# Reading a nanobody interface on ubiquitinyl hydrolase 1

The nanobody studied here covers a patch of bacterial ubiquitinyl hydrolase 1 made of helices and their adjoining loops, where hydrophobic side chains lie among glutamates and arginines.

Target sequence: MRLWHSELIPFLPKSQLLAQWRELNSIFKKQDQHILINYIYEYPKEDLYCYTALVLEEMRNRHINIRTIDKMEHYFENVQPSSIYEPFKQHHDIQYLTICYFNLLEKYIRGQKDFTSDQFENLKHFYEEKKEQLN

Starting nanobody: EVQLVESGGGVVQPGGSLRLSCAASGFKLYFYDMYWYRQAAGIERELIAAIYLGGSTYYVDSVKGRFTISRDNSENTMYLQMNSLRAEDTGLYYCARLKKYLLSTDDLDNLIWGQGTLVTVSS

Folding the sequences together gives this model.
């Protein structure tokens, strides 16, 4: 269980995108405790709302239907987001981006079925441009 | 009960401005994509602007640069700022939300509508 780096959401294979939505709903329901995600509870709830919005926007862009947002509505019922911003900005840094990229690279190299060469090339170009900007 | 109430329509000269409001009740705007449609006499309602849950926006080409969609989450109200109005902008303006998140806006029956507010642009 992990949250992919927020900037990588548009580049996820479909199965990782769907899994991210399911994991978010588990967090909304159970407030899961896991070493890879516990940092999210140190941020305002608005960060997780903003992250969730990125996932839902990407699912809409790909015409992926979802059944309900009931758990999201309940989890955020007393949170009134004042603005949309980049979530988890300190934790989702260039090191985290690199870790997430290489995890996705491993999935591609192992032949994940729904990870097409075009999708991987888009991910690779984004990562290389992002690294170059920070040098 | 989900309800949408538009207001702010009126008569304005070409080149003028109006601000439309859409007051929502029975749900929180910030959980849903929200839409503005307009309907000229004798034609189907057309999508002109959207504000998505994540804050990104869409505008049909005929209104880009002139119209701005926004929302105020504390007032649970969506807005459409309309500048540089033209005679072709005349029509009924509706705010809308999908009945369910699984539906497409391509089918107008999938949307919950307000009653509309009339905008007339004439000299």
């Amino acid at each position: 269980m992990r949250l992919w780096h927020s900037e990588l959401i548009p580049f996820l294979p479909k199965s990782q995108l769907l899994a991210q939505w399911r994991e978010l709903n588990s967090i909304f329901k159970k407030q899961d405790q896991h070493i890879l995600i516990n940092y999210i509870y140190e941020y305002p709830k608005e960060d997780l709302y903003c992250y969730t919005a990125l996932v839902l926007e990407e699912m809409r862009n790909r015409h992926i239907n979802i059944r309900t947002i009931d758990k999201m509505e309940h989890y955020f019922e007393n949170v009134q987001p004042s603005s949309i911003y980049e979530p988890f900005k300190q934790h989702h840094d260039i090191q985290y981006l690199t870790i997430c990229y290489f995890n996705l690279l491993e999935k591609y190299i192992r032949g994940q079925k729904d990870f097409t060469s075009d999708q991987f090339e888009n991910l690779k170009h984004f990562y290389e441009e992002k690294k170059e900007q920070l040098n | 009960e989900v309800q949408l109430v538009e207001s702010g329509g009126g008569v304005v000269q070409p080149g003028g401005s109006l601000r439309l409001s859409c007051a929502a009740s029975g749900f929180k705007l910030y959980f849903y994509d929200m839409y503005w449609y307009r309907q000229a006499a004798g034609i189907e309602r057309e999508l002109i602007a959207a504000i998505y849950l994540g804050g990104s926006t869409y505008y049909v080409d005929s209104v880009k640069g002139r119209f701005t969609i926004s929302r105020d989450n504390s007032e649970n109200t969506m807005y459409l700022q309309m500048n540089s109005l033209r005679a072709e902008d005349t029509g009924l303006y509706y705010c809308a939300r999908l009945k369910k998140y699984l539906l497409s806006t391509d089918d107008l029956d999938n949307l919950i509508w307000g009653q509309g507010t009339l905008v007339t642009v004439s000299s």

All structures and outcomes here come from a predictive model, and real binding may differ. Residues are numbered sequentially along each chain, not by an antibody scheme. Every mutation is in the binder, and each mutant is built from and compared with the working design, the best so far.

## CDR1 and CDR2 against the helices

Would you keep the Phe31Tyr + Ser56Tyr mutant or drop it?

Result: Drop it; predicted binding suffers badly. In the starting binder, Phe31 of CDR1 rests against the target's Met72, Glu73 and Phe76, while Ser56 of CDR2 hydrogen-bonds to target Glu57. The mutant cannot be placed reliably on the target, and this pair alone does not show which mutation is responsible.

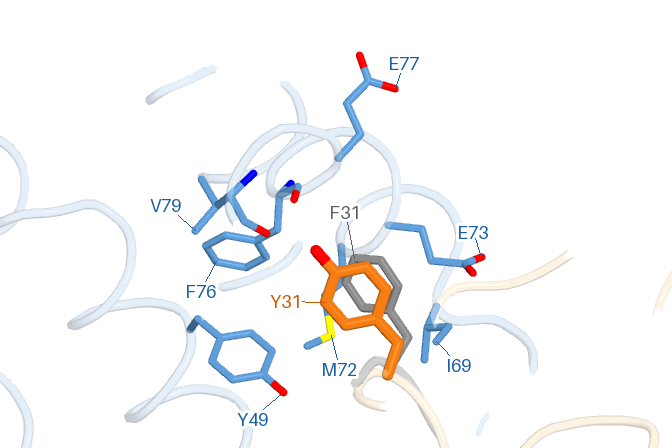
Phe31Tyr is overlaid on the earlier pose near target Met72, Glu73 and Phe76, with the old side chain gray, the new one orange and target residues blue. These views use one predicted model apiece and draw its polar contacts as dashes; only those that persist from model to model count as bonds in the text.

Is this binder improved by Tyr32Met?

Result: It appears not; modelled binding worsens. Binder Tyr32 lies against target Ile69 and hydrogen-bonds to Glu73, whereas methionine makes no lasting contact. A flexible side chain with no hydrogen-bond donor probably offers that carboxylate too little.

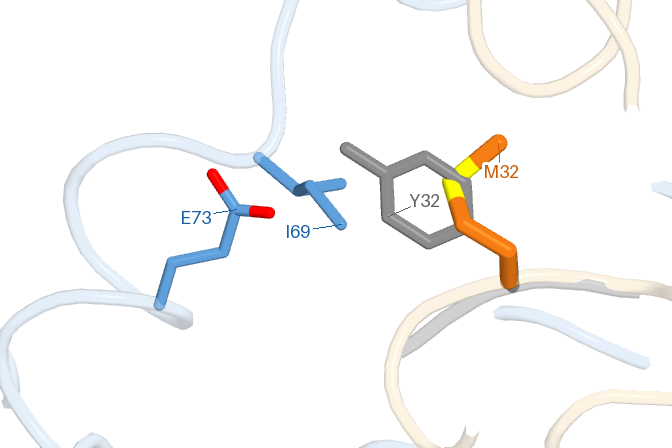
Tyr32Met is shown beside target Ile69 and Glu73.

How, does Gly54Trp change binding to the target?

Result: It sharply erodes predicted binding. Gly54 of CDR2 only grazes the target's Ala53, Glu57 and Ile84, and with tryptophan no dependable binding arrangement emerges. The loop may pass too close to the helix to accommodate a bulky ring.

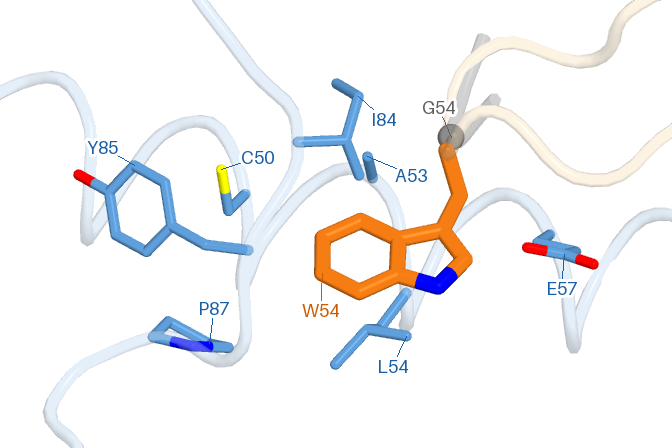
Gly54Trp is shown among target residues including Ala53, Glu57 and Ile84.

Would you keep or drop Phe31Tyr on its own?

Result: Drop it; computed binding is far worse. Where phenylalanine meets the target's Met72, Glu73 and Phe76, an added hydroxyl is enough to leave the whole complex uncertain. This site probably lacks room for it, or a polar partner. The mutation could account for the first mutant's result, leaving the effect of Ser56Tyr unknown.

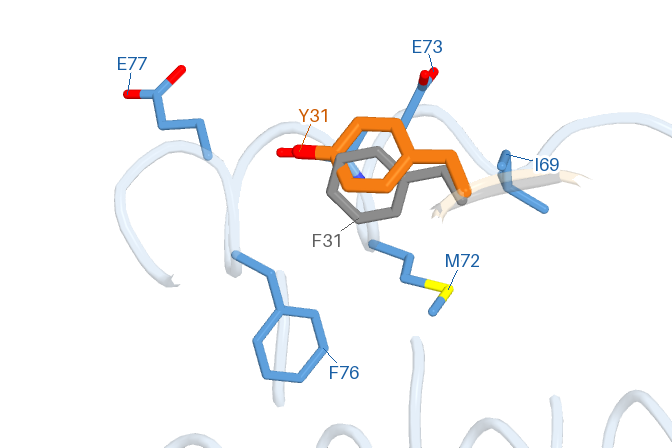
Phe31Tyr is overlaid on the earlier pose beside target Ile69, Met72, Glu73 and Phe76.

Does Tyr52Gln + Leu53Asn + Tyr101Ser improve this binder?

Result: It appears not; predicted binding falls steeply. In CDR2, Tyr52 leans on target Arg60, and Leu53 sits against target Ala53, Leu56 and Met72. Tyr101 of CDR3 covers target Ile66 and Ile69. With smaller polar residues at all three positions, the binder has no reliable placement. Lost hydrophobic contact is a likely cause, though no single mutation can be blamed.

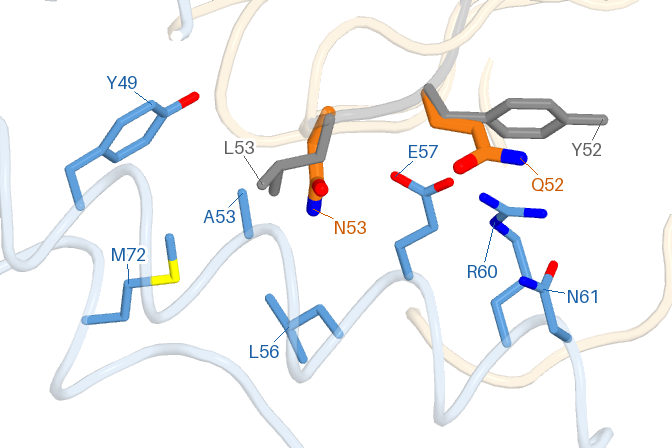
Tyr52Gln + Leu53Asn is overlaid on the earlier pose near target Ala53, Leu56, Arg60 and Met72.

What does Phe31Leu do to binding?

Result: It boosts modelled binding, and this mutant becomes the working design. Leucine retains contact with target Glu73 and Phe76, though not Met72. Elsewhere, binder Tyr30 gains a hydrogen bond to the backbone of target Phe76, and binder Leu53 now touches target Tyr49 and bonds to it through its own backbone. Binder Ser56 loses its bond to target Glu57. A smaller, still nonpolar side chain may let the neighbouring loops seat better.

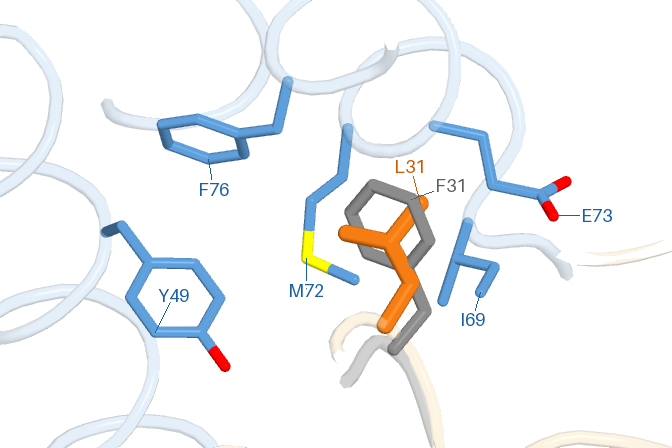
Phe31Leu is shown with target Tyr49, Met72, Glu73 and Phe76.

## The target's loops and the helices beside them

Would you keep the Tyr32His + Tyr101Asp mutant or drop it?

Result: Drop it; binding is expected to suffer. Histidine at binder position 32 preserves the hydrogen bond to target Glu73 but loses tyrosine's packing against Ile69 and Glu73. Binder Tyr101 spans target Leu56, Ile66 and Ile69, whereas aspartate keeps only Ile69 and bonds to its backbone. It also brings a negative charge near target Asp70, so repulsion may add to the cost of lost packing.

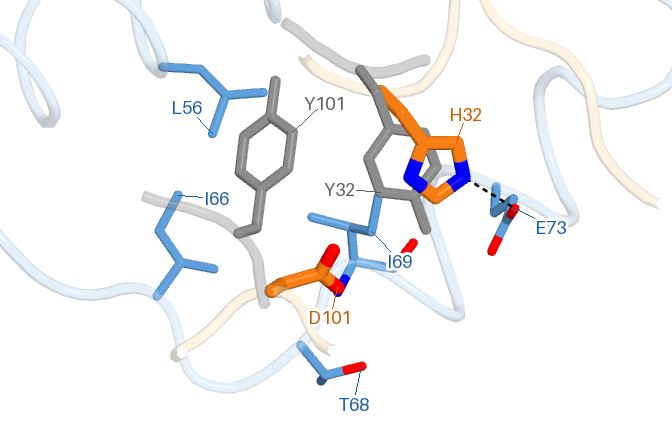
Tyr32His + Tyr101Asp is shown with target Leu56, Ile66, Ile69 and Glu73.

Is the working design improved by Tyr30His + Leu102Tyr?

Result: It appears not; computed binding worsens greatly. Binder Tyr30 hydrogen-bonds to the backbone of target Phe76, Glu77 and Val79 and lies along Val79, Gln80 and Pro81. The shorter histidine keeps only the Val79 bond of those three and rests on target Tyr49 and Pro81. In CDR3, Leu102 contacts target Met59, Arg60 and Ile66, while tyrosine meets Arg67 instead. Either loss could matter, and the returning bond from binder Ser56 to target Glu57 does not compensate.

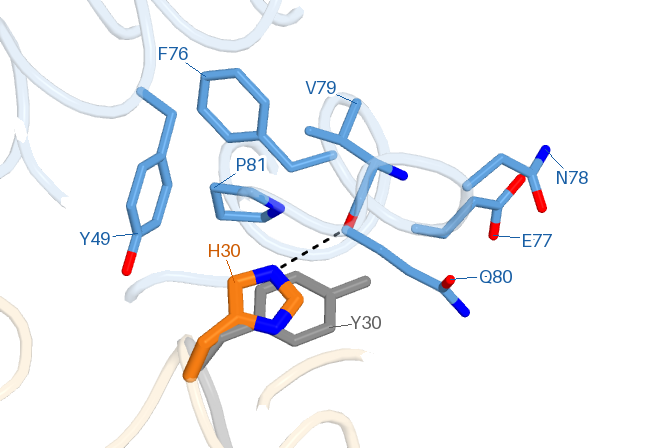
Tyr30His is shown beside target Tyr49 and the stretch from Phe76 to Pro81.

How does Tyr32Arg + Tyr52Trp + Leu102Val change binding?

Result: It leaves predicted binding about as is, so the working design stands. Binder Arg32 replaces tyrosine's contacts with a salt bridge to target Glu73, and binder Trp52 still leans on target Arg60. Valine at 102 keeps target Ile66 and exchanges Met59 and Arg60 for Arg67, while binder Leu53 loses touch with target Ala53. Each mutation may be tolerated, or gains and losses may cancel.

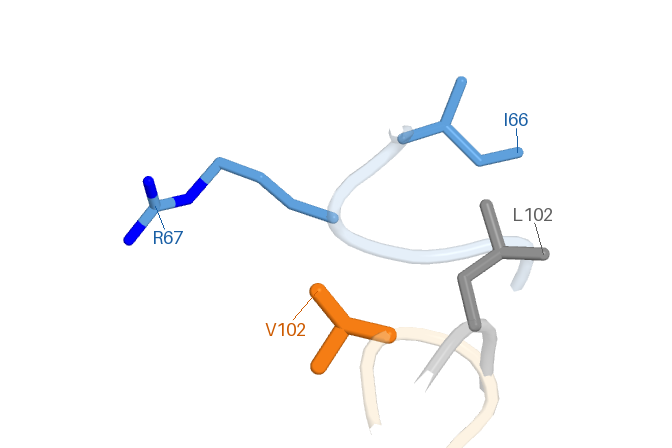
Leu102Val is shown near target Ile66 and Arg67, with the old binder overlaid on the new pose.

Would you keep or drop Tyr101Pro + Leu102Trp?

Result: Drop it; modelled binding suffers severely. The two original CDR3 residues together cover target Leu56, Met59, Arg60, Ile66 and Ile69, and the mutant yields no trustworthy complex. Proline may distort the loop, or tryptophan may crowd the site, but their effects cannot be separated.

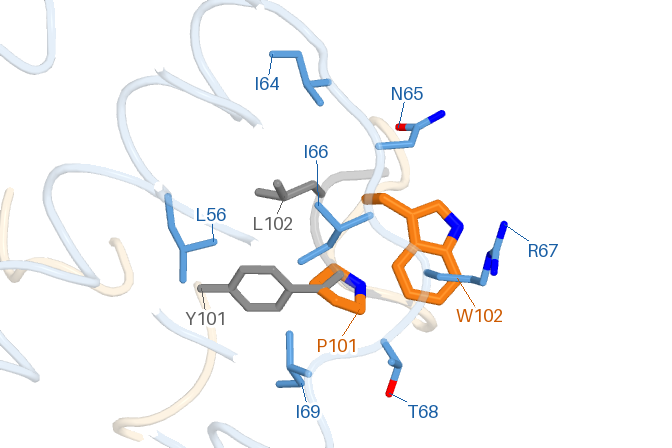
Tyr101Pro + Leu102Trp is overlaid on the earlier pose beside target Leu56 and the loop from Ile64 to Ile69.

Does Tyr30Phe + Tyr101Ile make this a better binder?

Result: It appears not; predicted binding is much weaker. Without its hydroxyl, binder residue 30 loses the hydrogen bonds to the backbone of target Phe76, Glu77 and Val79, although the ring still meets Val79 and Pro81. Isoleucine at 101 keeps target Ile66 and Ile69 but misses Leu56. The lost bonds are a plausible cause, with the CDR3 mutation possibly contributing.

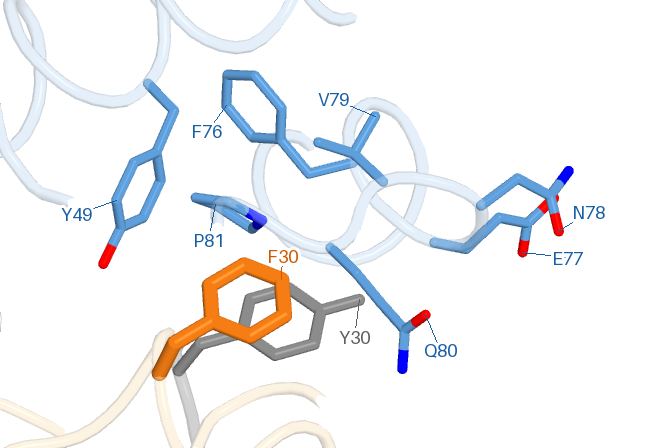
Tyr30Phe is shown with target Tyr49, Phe76, Glu77, Val79 and Pro81.

Briefly, how does Gly55Ser + Leu102Glu affect binding?

Result: Computed binding stays about the same, and neither mutation is carried forward. Binder residue 55 only brushes target Ile84, whether glycine or serine. Glutamate at 102 gives up target Met59, Arg60 and Ile66 to lie against Arg67, and the backbone of binder Leu53 loses its bond to target Tyr49. The contacts do not explain why these losses cost so little.

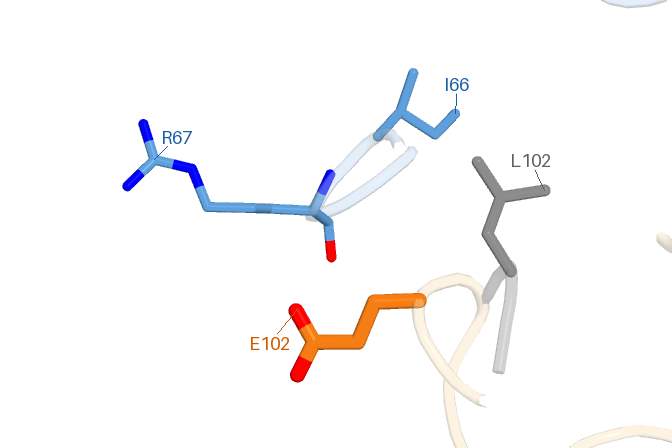
Leu102Glu is shown near target Ile66 and Arg67, with the old binder overlaid on the new pose.

## CDR3 and its neighbours around target Leu56 and Ile66

Would you keep the Lys100Ile + Tyr101Leu mutant or drop it?

Result: Keep it; predicted binding improves, and both mutations join Phe31Leu in the working design. Binder Lys100 has no lasting contact, and isoleucine only skims target Ile66 and Arg67. Leucine at 101 holds target Leu56 and Ile69 but lets go of Ile66. Removing a positive charge near target Arg67 might help, though the contacts show no clear reason for the gain.

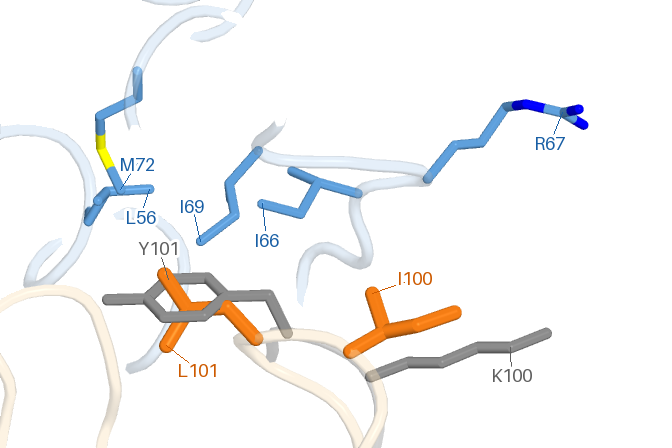
Lys100Ile + Tyr101Leu is shown with target Leu56, Ile66, Arg67 and Ile69.

Is this binder improved by Leu53Ile + Leu102Gly?

Result: It appears not; modelled binding drops sharply. Isoleucine at 53 keeps its backbone bond to target Tyr49 and its contact with Ala53 and Leu56, but no longer packs against Tyr49 or Met72. Glycine at 102 has no side chain to cover target Met59, Arg60 and Ile66. Binder Leu101 also leaves target Leu56, while gaining a backbone bond with Ile66. The emptied site or a looser CDR3 may be responsible, though neither mutation is tested alone.

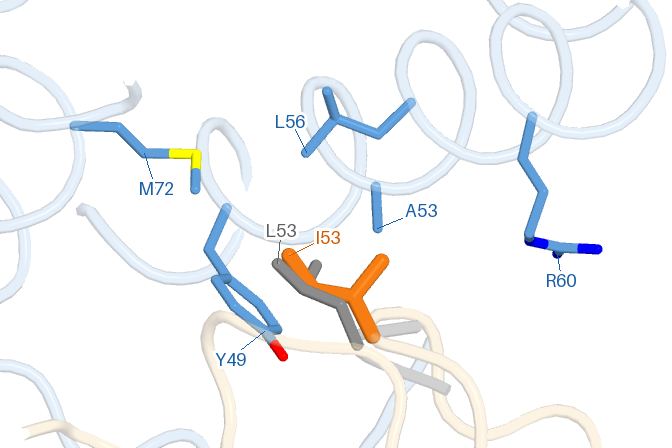
Leu53Ile is shown among target Tyr49, Ala53, Leu56 and Met72.

What does Tyr32Leu + Leu102Phe do to binding?

Result: It heavily erodes expected binding. Leucine at binder position 32 cannot hydrogen-bond to target Glu73 and scarcely reaches Ile69. Phenylalanine at 102 keeps leucine's partners and adds target Leu56 and Ile64, while binder Leu101 again trades Leu56 for a backbone bond with Ile66. Binder Tyr30 loses its hold on target Glu77 and Gln80. The loss at position 32 resembles that of Tyr32Met, but the larger ring may also displace its neighbours.

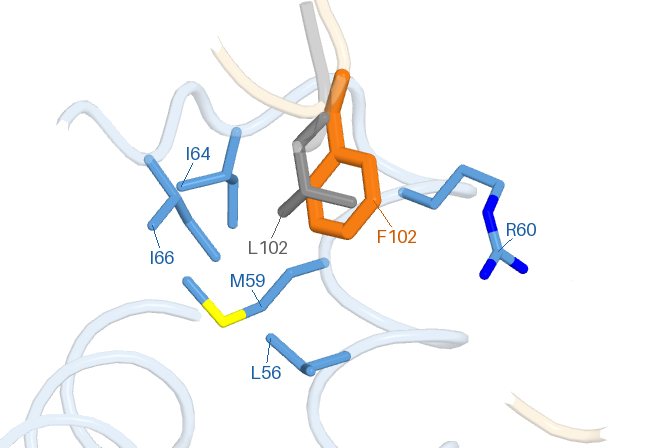
Leu102Phe is shown with target Leu56, Met59, Arg60, Ile64 and Ile66.

Would you keep or drop Leu53Ile + Leu101Tyr + Leu103Ala?

Result: Keep it; computed binding improves, and all three enter the working design. Binder Ile53 retains target Tyr49, Ala53 and Leu56, losing Met72. Tyrosine, back at 101, covers target Leu56, Ile66, Thr68 and Ile69, and its backbone pairs with those of Ile66 and Arg67. Binder residue 103 only grazes target Asn65 in either form.

New backbone bonds also link binder Gly54 to target Glu57 and binder Leu102 to target Ile66. Binder Ile100 settles against target Arg67, although binder Tyr30 loses its bond to target Glu77. Closer pairing of CDR3 with the target loop may explain the gain, which belongs to the three mutations together. Since isoleucine is tolerated at 53 here, Leu102Gly looks the likelier cause of the earlier drop.

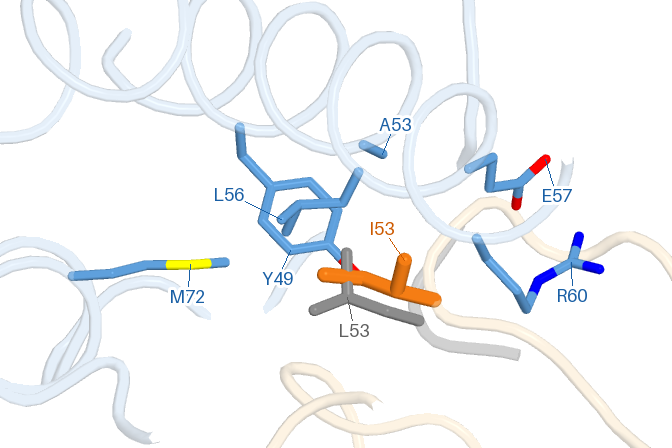
Leu53Ile is shown with target Tyr49, Ala53, Leu56, Glu57 and Met72.

## The whole interface

The best design overall carries Phe31Leu + Leu53Ile + Lys100Ile + Leu103Ala. It is predicted to bind far better than the start, and its interface is modelled with confidence.

Final nanobody: EVQLVESGGGVVQPGGSLRLSCAASGFKLYLYDMYWYRQAAGIERELIAAIYIGGSTYYVDSVKGRFTISRDNSENTMYLQMNSLRAEDTGLYYCARLKIYLASTDDLDNLIWGQGTLVTVSS

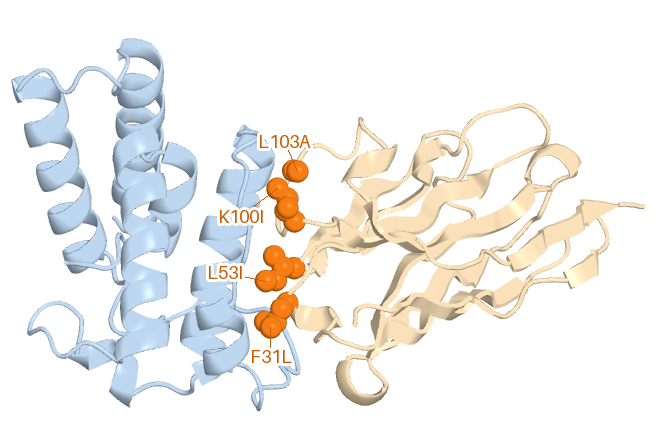
The final complex shows the target in pale blue and the binder in pale orange, with side chains that differ from the start as orange spheres.

In CDR1, the predictions favor tyrosine at 30, whose hydroxyl reaches the target backbone around Phe76 and Val79. Position 31 suits a nonpolar side chain against target Phe76, with leucine ahead of phenylalanine and tyrosine far behind. Position 32 appears to need a long polar partner for target Glu73, such as tyrosine or perhaps arginine. Mutants with methionine, leucine or histidine there fare worse.

In CDR2, they favor an aromatic ring at 52 against target Arg60, which also forms a salt bridge with binder Asp33. Leucine or isoleucine at 53 fits target Ala53 and Leu56, and position 54 does far better with glycine than with tryptophan.

In CDR3, they favor isoleucine at 100, tyrosine or leucine at 101 over target Leu56 and Ile69, and a backbone able to pair with target Ile66 and Arg67. Leucine is the best-supported choice at 102. Valine and glutamate appear in mutants that hold level, whereas every mutant with glycine or an aromatic ring there does far worse. Serine, aspartate, proline and isoleucine at 101 also appear only in weaker predicted binders. These CDR3 preferences are tentative, because each mutation there comes with others.